# Binder edits against a DUF4440 domain-containing protein

Target, a DUF4440 domain-containing protein: MDGQEDSVRAAIAGEIRLLDREVRSSAVLMDQLMDPEFTEIGASGRLWDRASLVAALSEDPDPSTVPITVSDMEGELLAPGIVHLTYVSDDNGRRARRSSIWRRSEQGWRLYFHQGTLSSH

Starting minibinder: RFRLHPAGDAAAARELLRRALSGRDPDLELLDLQVAPDGTPALAFIRDKDGREFAVFVQRPPGAPPDDPDRLVYALYRVTRS

In silico complex, binder last:
């Protein structure tokens, strides 16, 4: 299996891990999956970095939220160590189109950039 | 480019994962397995004997026990490349 396919699978696996409630509630696990330079433009338009997102998730965990589902996922190796993922998320009827850039480091693949845009209701 | 297309319902996803994890189904090869911190399988990439690749996503709802597959949410995708 060539390294391009392994790279895309690794990024998809990382993205799915970030949807896990236990992962999201663990600052240690989140820091391991997120690039030190990580930024995100949230679906509301708010800008997040690694520190602010981890802090927000630690202060307001939501154990009652139904699992987030994923559809229409596509992944592509854009350059060595750079994978682009796009997909649709559905959080209890709230749909968003999402784009992620994963970047390889010595410690593994890490989320470098994420943006979600709410689909119309 | 990888693309993931819906390829079946939750029951089909659960059954395919069970067969792949058994280690005794000669028609299936487990290509990669990611396990959640609680030990639950979270994501599996599986190839069948015809060379078709699938992804099974598994999520545990808040409050569901990790050892009860009836409480998990499964999704099955066909993986294609271009």
């Amino acid at each position: 299996m060539d390294g391009q396919e392994d790279s895309v699978r690794a990024a998809i696996a990382g993205e799915i891990r970030l949807l896990d409630r236990e992962v999201r509630s663990s600052a240690v696990l989140m820091d391991q999956l997120m690039d030190p330079e990580f930024t995100e433009i949230g679906a509301s338009g708010r800008l997040w970095d690694r520190a602010s997102l981890v802090a927000a998730l630690s202060e307001d965990p939501d154990p009652s939220t139904v699992p987030i589902t994923v559809s229409d996922m596509e992944g592509e190796l854009l350059a060595p160590g750079i994978v682009h993922l796009t997909y649709v998320s559905d959080d209890n009827g709230r749909r968003a189109r999402r784009s992620s850039i994963w970047r390889r480091s010595e410690q593994g693949w890490r989320l470098y950039f994420h943006q979600g845009t709410l689909s119309s209701h | 480019r990888f693309r993931l297309h819906p390829a079946g319902d939750a029951a089909a996803a659960r059954e395919l994962l069970r067969r792949a994890l058994s280690g005794r189904d000669p028609d299936l090869e487990l290509l990669d397995l990611q396990v959640a911190p609680d030990g639950t399988p979270a994501l599996a990439f599986i190839r069948d004997k015809d060379g078709r690749e699938f992804a099974v996503f598994v999520q545990r709802p808040p409050g569901a026990p990790p050892d009860d597959p009836d409480r998990l949410v499964y999704a099955l995708y066909r993986v294609t490349r271009s």

All structures and outcomes here are computed predictions about the interface, not measurements.

## Round 1: Glutamate in place of Leu31, phenylalanine in place of Leu43, histidine in place of Gln59

How do these binder edits compare with the start, the first parent sequence?

Result: They are expected to hurt. In the parent, Leu31 grazes target Arg9, Leu43 rests against target Ile12 and Ala13, and Gln59 hydrogen-bonds to the target's Ile68 backbone. The variant cannot be placed reliably, so crowding by phenylalanine is only one possible cause.

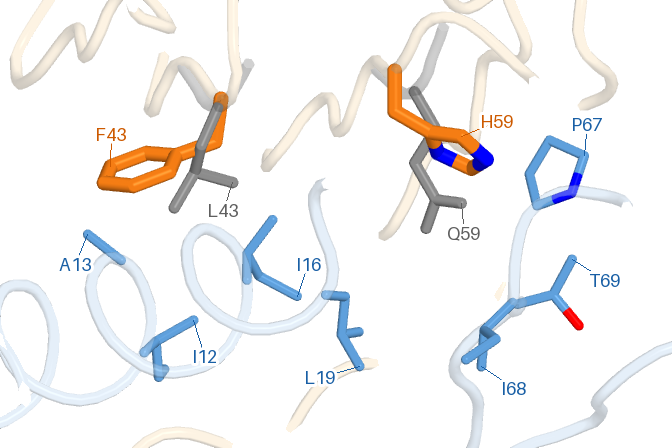
Histidine 59 and phenylalanine 43 overlaid on the parent's pose near target Ile12 and Ile68, with old side chains gray, new ones orange and target residues blue. These views use one predicted model apiece and draw its polar contacts as dashes; a bond that most other predictions lack is treated as absent in the text.

## Round 2: Alanine in place of Pro37

Does this binder loop need its proline?

Result: Little change is expected, and the parent stays. Pro37 touches target Val23 and Leu29, while alanine only brushes Leu29, suggesting this hydrophobic contact contributes little.

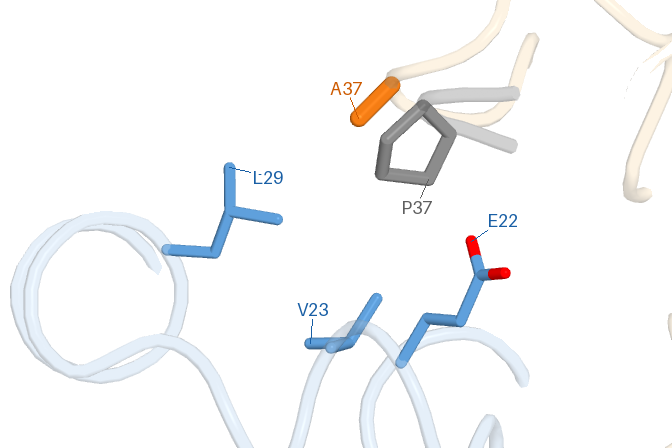
Alanine 37 with target Val23 and Leu29.

## Round 3: Serine in place of Arg1, tryptophan in place of Gln59, arginine in place of Pro61

What happens when one side chain shrinks and two grow?

Result: The combination is predicted to hurt and is dropped. Its pose is uncertain, but serine cannot reproduce Arg1's salt bridges to target Glu74 and Glu76. The other edits may disturb packing against target Pro67.

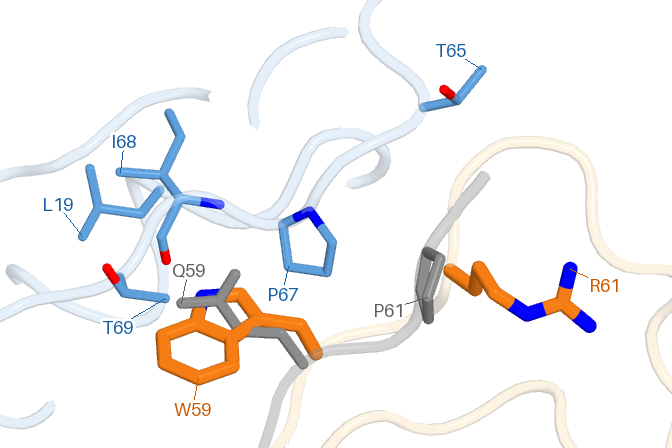
Tryptophan 59 and arginine 61 with target Pro67 and Ile68.

## Round 4: Proline in place of Arg3, valine in place of Glu53, tyrosine in place of Phe57

How do these strand edits fare?

Result: They are expected to hurt badly. The parent pairs Arg3 with target Glu74 and Glu53 with target Arg9, while Phe57 meets target Ile16 and Val70. No dependable pose emerges, but both charges are gone, and proline may distort the first strand.

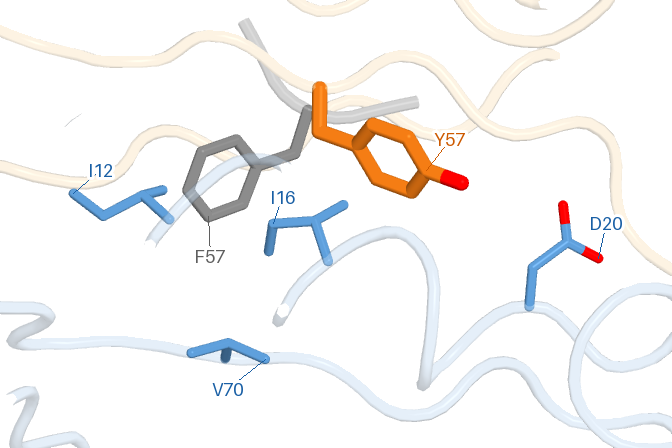
Tyrosine 57 with target Ile16 and Val70.

## Round 5: Serine in place of Arg1, tryptophan in place of Phe45, leucine in place of Phe57

What follows from removing a charge and resizing two aromatics?

Result: This set is expected to hurt. It removes Arg1's salt bridges and alters the side chains covering target Arg9, Ile12, Ile16 and Val70. Without a trustworthy pose, the cause stays unresolved.

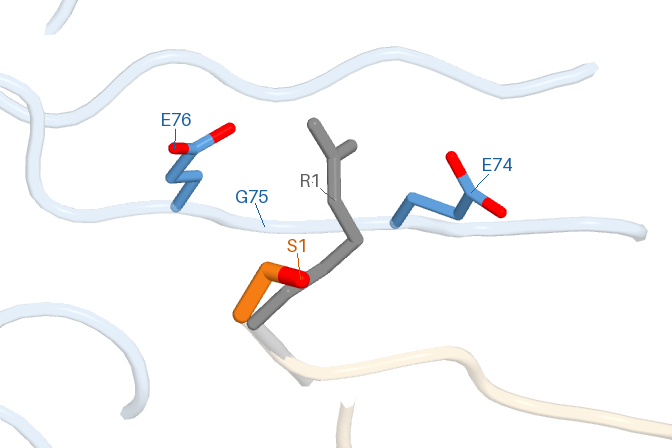
Serine 1 with target Glu74 and Glu76.

## Round 6: Glutamine in place of Phe45, phenylalanine in place of Arg47

Can the aromatic ring move along the binder's third strand?

Result: The move is predicted to hurt greatly. Replacing Arg47 removes a like charge near target Arg9, but glutamine gives up the ring covering target Arg9 and Ile12. That loss may dominate, although the new contacts are unknown.

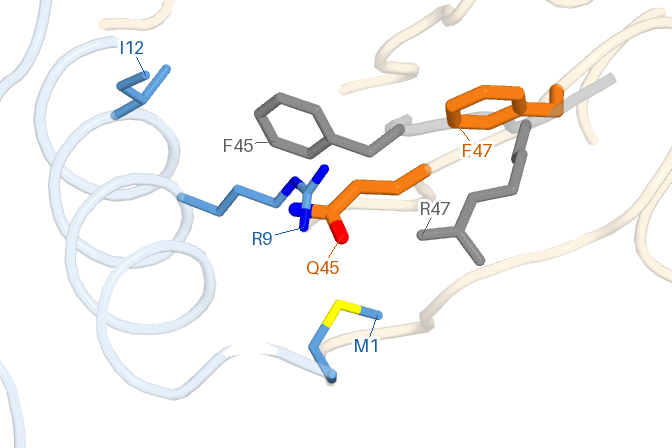
Glutamine 45 and phenylalanine 47 with target Arg9 and Ile12.

## Round 7: Methionine in place of Phe2

How does a flexible side chain compare with a ring?

Result: It is expected to help greatly, and the variant becomes the parent sequence. Phe2 touches target Glu5, Val8 and Arg9; methionine keeps Val8 and the backbone hydrogen bond to target Gly75. Binder Asp32 gains a salt bridge to target Arg9, and binder Gln34 reaches target Arg17. The slimmer side chain may let the sheet settle against the target helix.

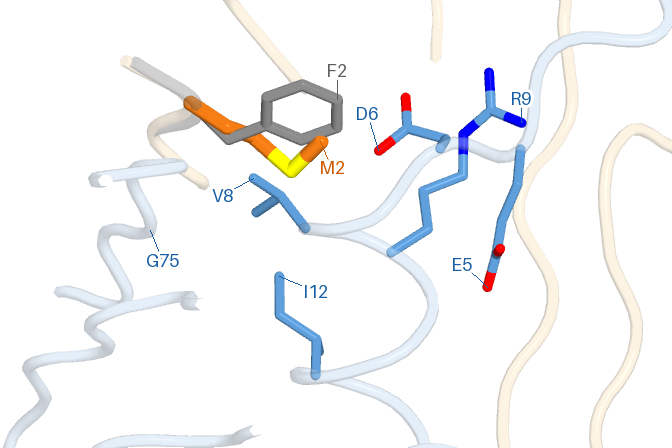
Methionine 2 with target Glu5, Val8, Arg9 and Gly75.

## Round 8: Tryptophan in place of Phe45

What does a larger ring do alone?

Result: The predicted effect is neutral, so Phe45 stays. Either ring lies against target Arg9 and Ile12. The extra bulk finds no new partner, and binder Asp32 loses its salt bridge.

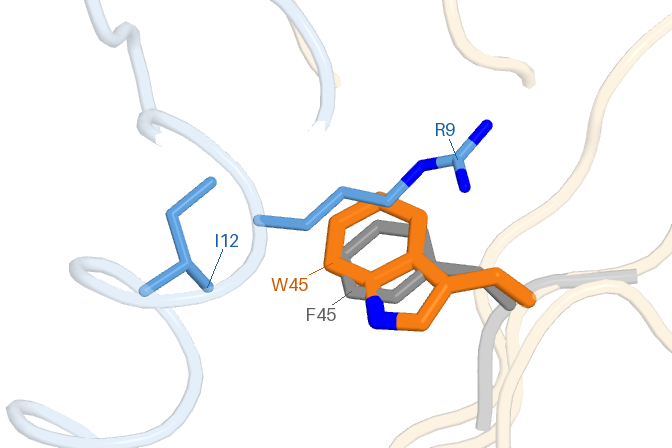
Tryptophan 45 with target Arg9 and Ile12.

## Round 9: Serine in place of Arg1, histidine in place of Gln34, tryptophan in place of Gln59

How does replacing these polar residues work out?

Result: It is expected to hurt severely. Arg1's salt bridges are forfeited, while Gln34's contacts with target Ala13 and Arg17 and Gln59's hydrogen bond may also suffer. The pose is too uncertain to tell.

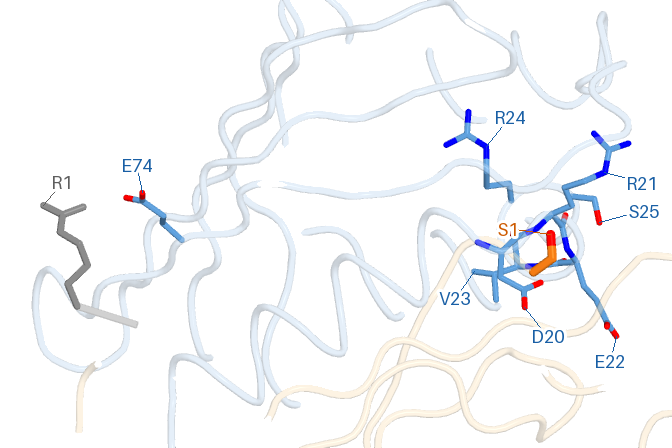
Serine 1 overlaid on the parent's pose, with target Arg21, Glu22 and Glu74 drawn.

## Round 10: Valine in place of both Leu4 and Gln59

Does a short, branched side chain suit these strand positions?

Result: The pair is predicted to hurt considerably. Val4 retains leucine's packing and backbone hydrogen bond with target Met73, whereas Val59 loses target Pro67 and Ile68. Valine's side chain cannot hydrogen-bond, which may matter at 59, but neither edit is tested alone.

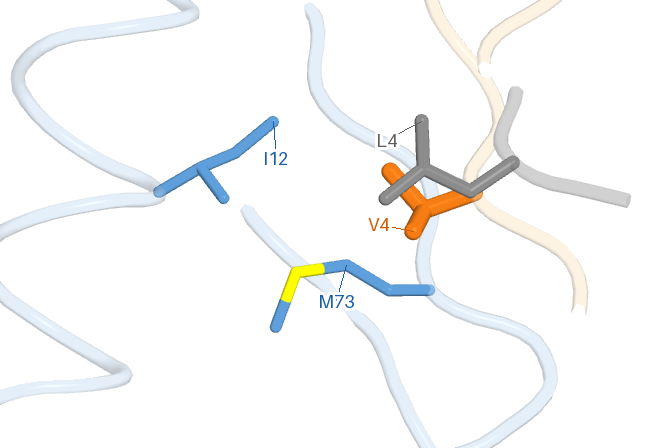
Valine 4 with target Ile12 and Met73.

## Round 11: Glutamine in place of Leu31, threonine in place of Glu53, leucine in place of Pro62

What comes of editing sheet and loop together?

Result: These edits are expected to hurt a great deal. Binder positions 31 and 53 both lose target Arg9, giving up packing and a salt bridge respectively. Leu62 keeps proline's contact with target Thr65 but loses Arg21. The losses plausibly add up.

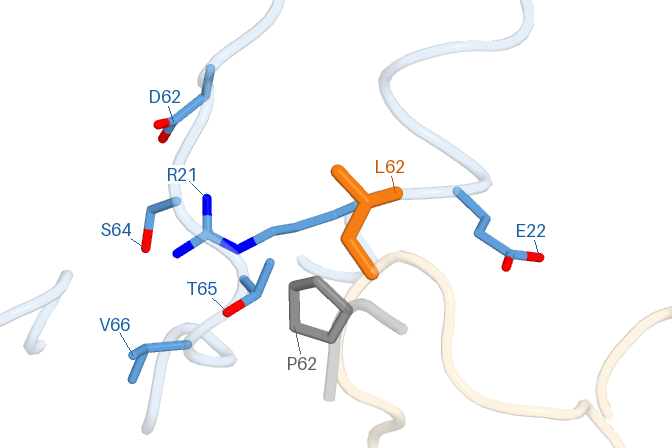
Leucine 62 with target Arg21 and Thr65.

## Round 12: Alanine in place of Asp32, asparagine in place of Arg81

What does removing two charges do?

Result: It is expected to help, and both edits join the parent sequence. Salt bridges from Asp32 to target Arg9 and from Arg81 to target Asp6 disappear, while binder Asn81 and Met2 now touch target Glu5. That packing, with relief of repulsion between binder Arg81 and target Arg9, may outweigh the losses.

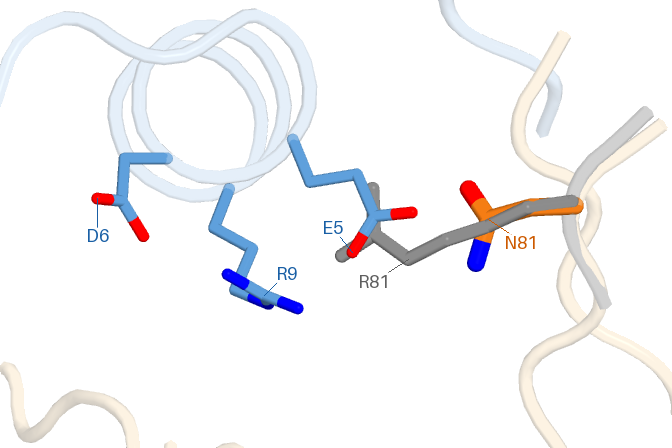
Asparagine 81 with target Glu5, Asp6 and Arg9.

## Round 13: Serine in place of Met2, tryptophan in place of Phe45, glutamine in place of Pro62

How do these packing positions respond?

Result: The changes are predicted to hurt sharply, leaving no reliable pose. Tryptophan alone is neutral in round 8, so suspicion falls on losing Met2, against target Glu5, Val8 and Arg9, or Pro62, against target Arg21 and Thr65.

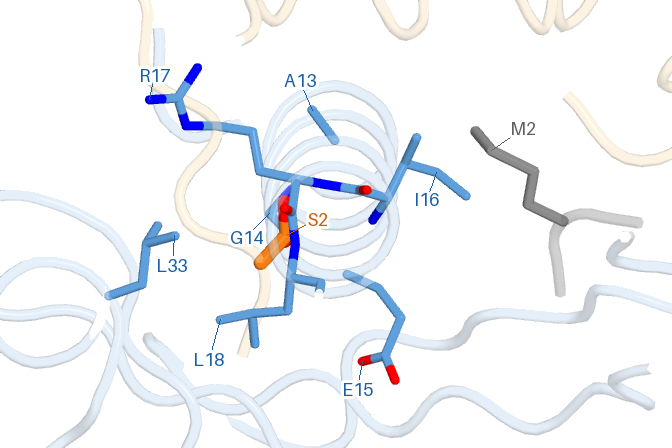
Serine 2 overlaid on the parent's pose, with target Ala13, Ile16 and Arg17 drawn.

## Round 14: Asparagine in place of Arg1

Can a neutral polar residue stand in here?

Result: This single edit is expected to hurt badly. The variant's placement is uncertain, but short, uncharged asparagine cannot form salt bridges with target Glu74 and Glu76, suggesting these anchor the first strand. The setbacks involving serine here fit that reading.

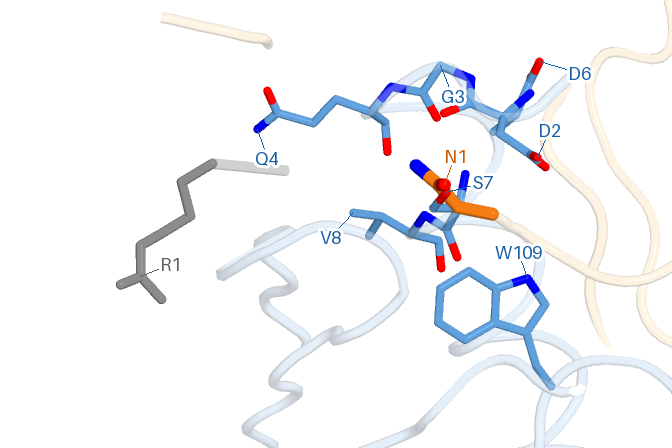
Asparagine 1 overlaid on the parent's pose, with target Asp2, Asp6 and Trp109 drawn.

## Round 15: Isoleucine in place of Phe57, arginine in place of Pro61, phenylalanine in place of Tyr77

What about trimming two strand side chains and lengthening one in a loop?

Result: Together they are expected to help, and all are carried forward. Ile57 keeps target Ile16 but loses Val70, and Phe77 lacks the hydroxyl that bonds to that valine's backbone. Arg61 reaches target Pro67, which the parent's Pro61 no longer holds, and binder Pro62 gains target Ser64. Better loop packing may explain the net gain.

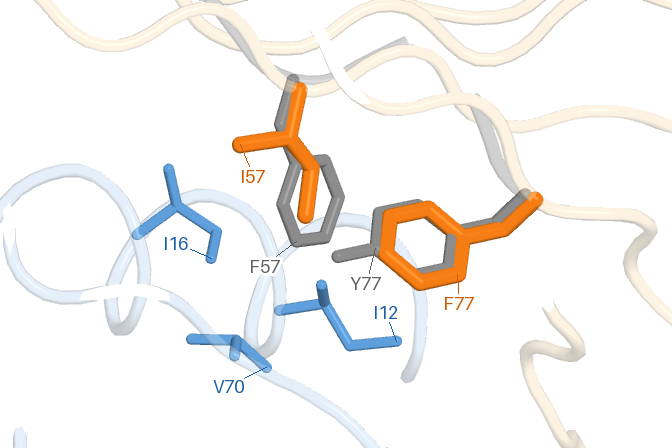
Isoleucine 57 and phenylalanine 77 with target Ile12, Ile16 and Val70.

## Round 16: Methionine in place of Gln34, aspartate in place of Glu53, leucine in place of Pro62

Do these charge-preserving edits matter?

Result: They are predicted to hurt greatly, so the parent stays. The binder shifts: Met34 loses target Arg17 and only skims Ala13, and Leu62 loses proline's contacts. Asp53 remains near the like charge of target Glu5 but no longer pairs with target Arg9, perhaps because it is shorter.

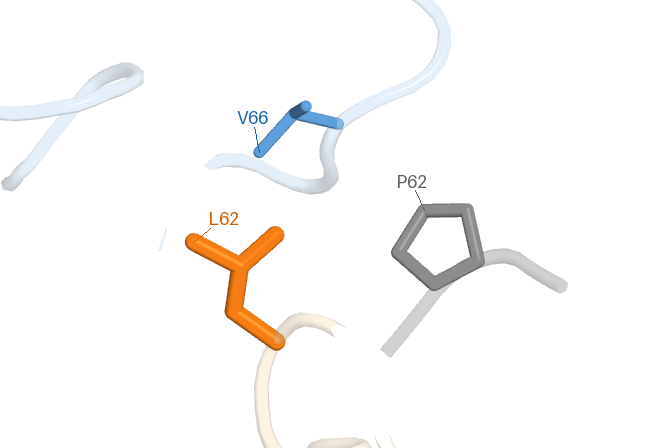
Leucine 62 with target Val66, the parent overlaid on the new pose.

## The final design and what this target wants

The best design comes from round 15 and is predicted to be far better than the start, carrying Met2, Ala32, Ile57, Arg61, Phe77 and Asn81.

Final sequence: RMRLHPAGDAAAARELLRRALSGRDPDLELLALQVAPDGTPALAFIRDKDGREFAVIVQRRPGAPPDDPDRLVYALFRVTNS

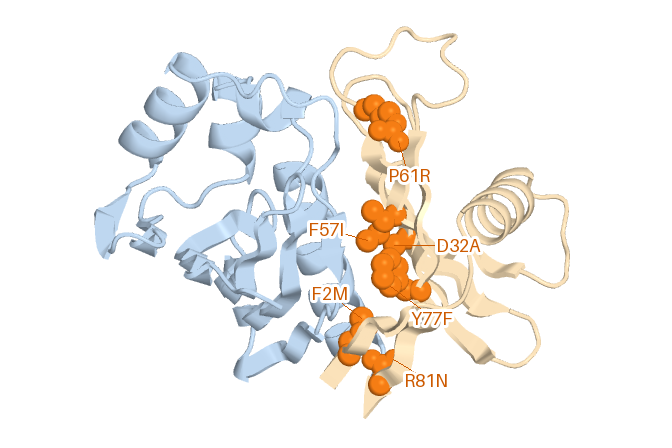
The final complex, target pale blue and binder pale orange, with side chains that differ from the start as orange spheres.

The predictions favor a first strand that pairs with the backbone of target Met73 and Gly75, with arginines at 1 and 3 facing the nearby glutamates. Single edits give the clearest support to binder Arg1 and to flexible, hydrophobic Met2.

Across the sheet, they favor hydrophobic side chains at 43, 45 and 57 over target Ile12, Ala13 and Ile16, and glutamate at 53 reaching target Arg9. Binder Gln59, Arg61 and Pro62 hold the target loop from Ser64 to Ile68. These preferences rest mostly on combined edits and are less certain.

The models argue against neutralizing Arg1 and, more tentatively, against small or polar replacements at 2 and 45, or giving up Glu53, Gln59 or Pro62. A salt bridge appears expendable when, as with binder Arg81, it also brings a positive charge near target Arg9.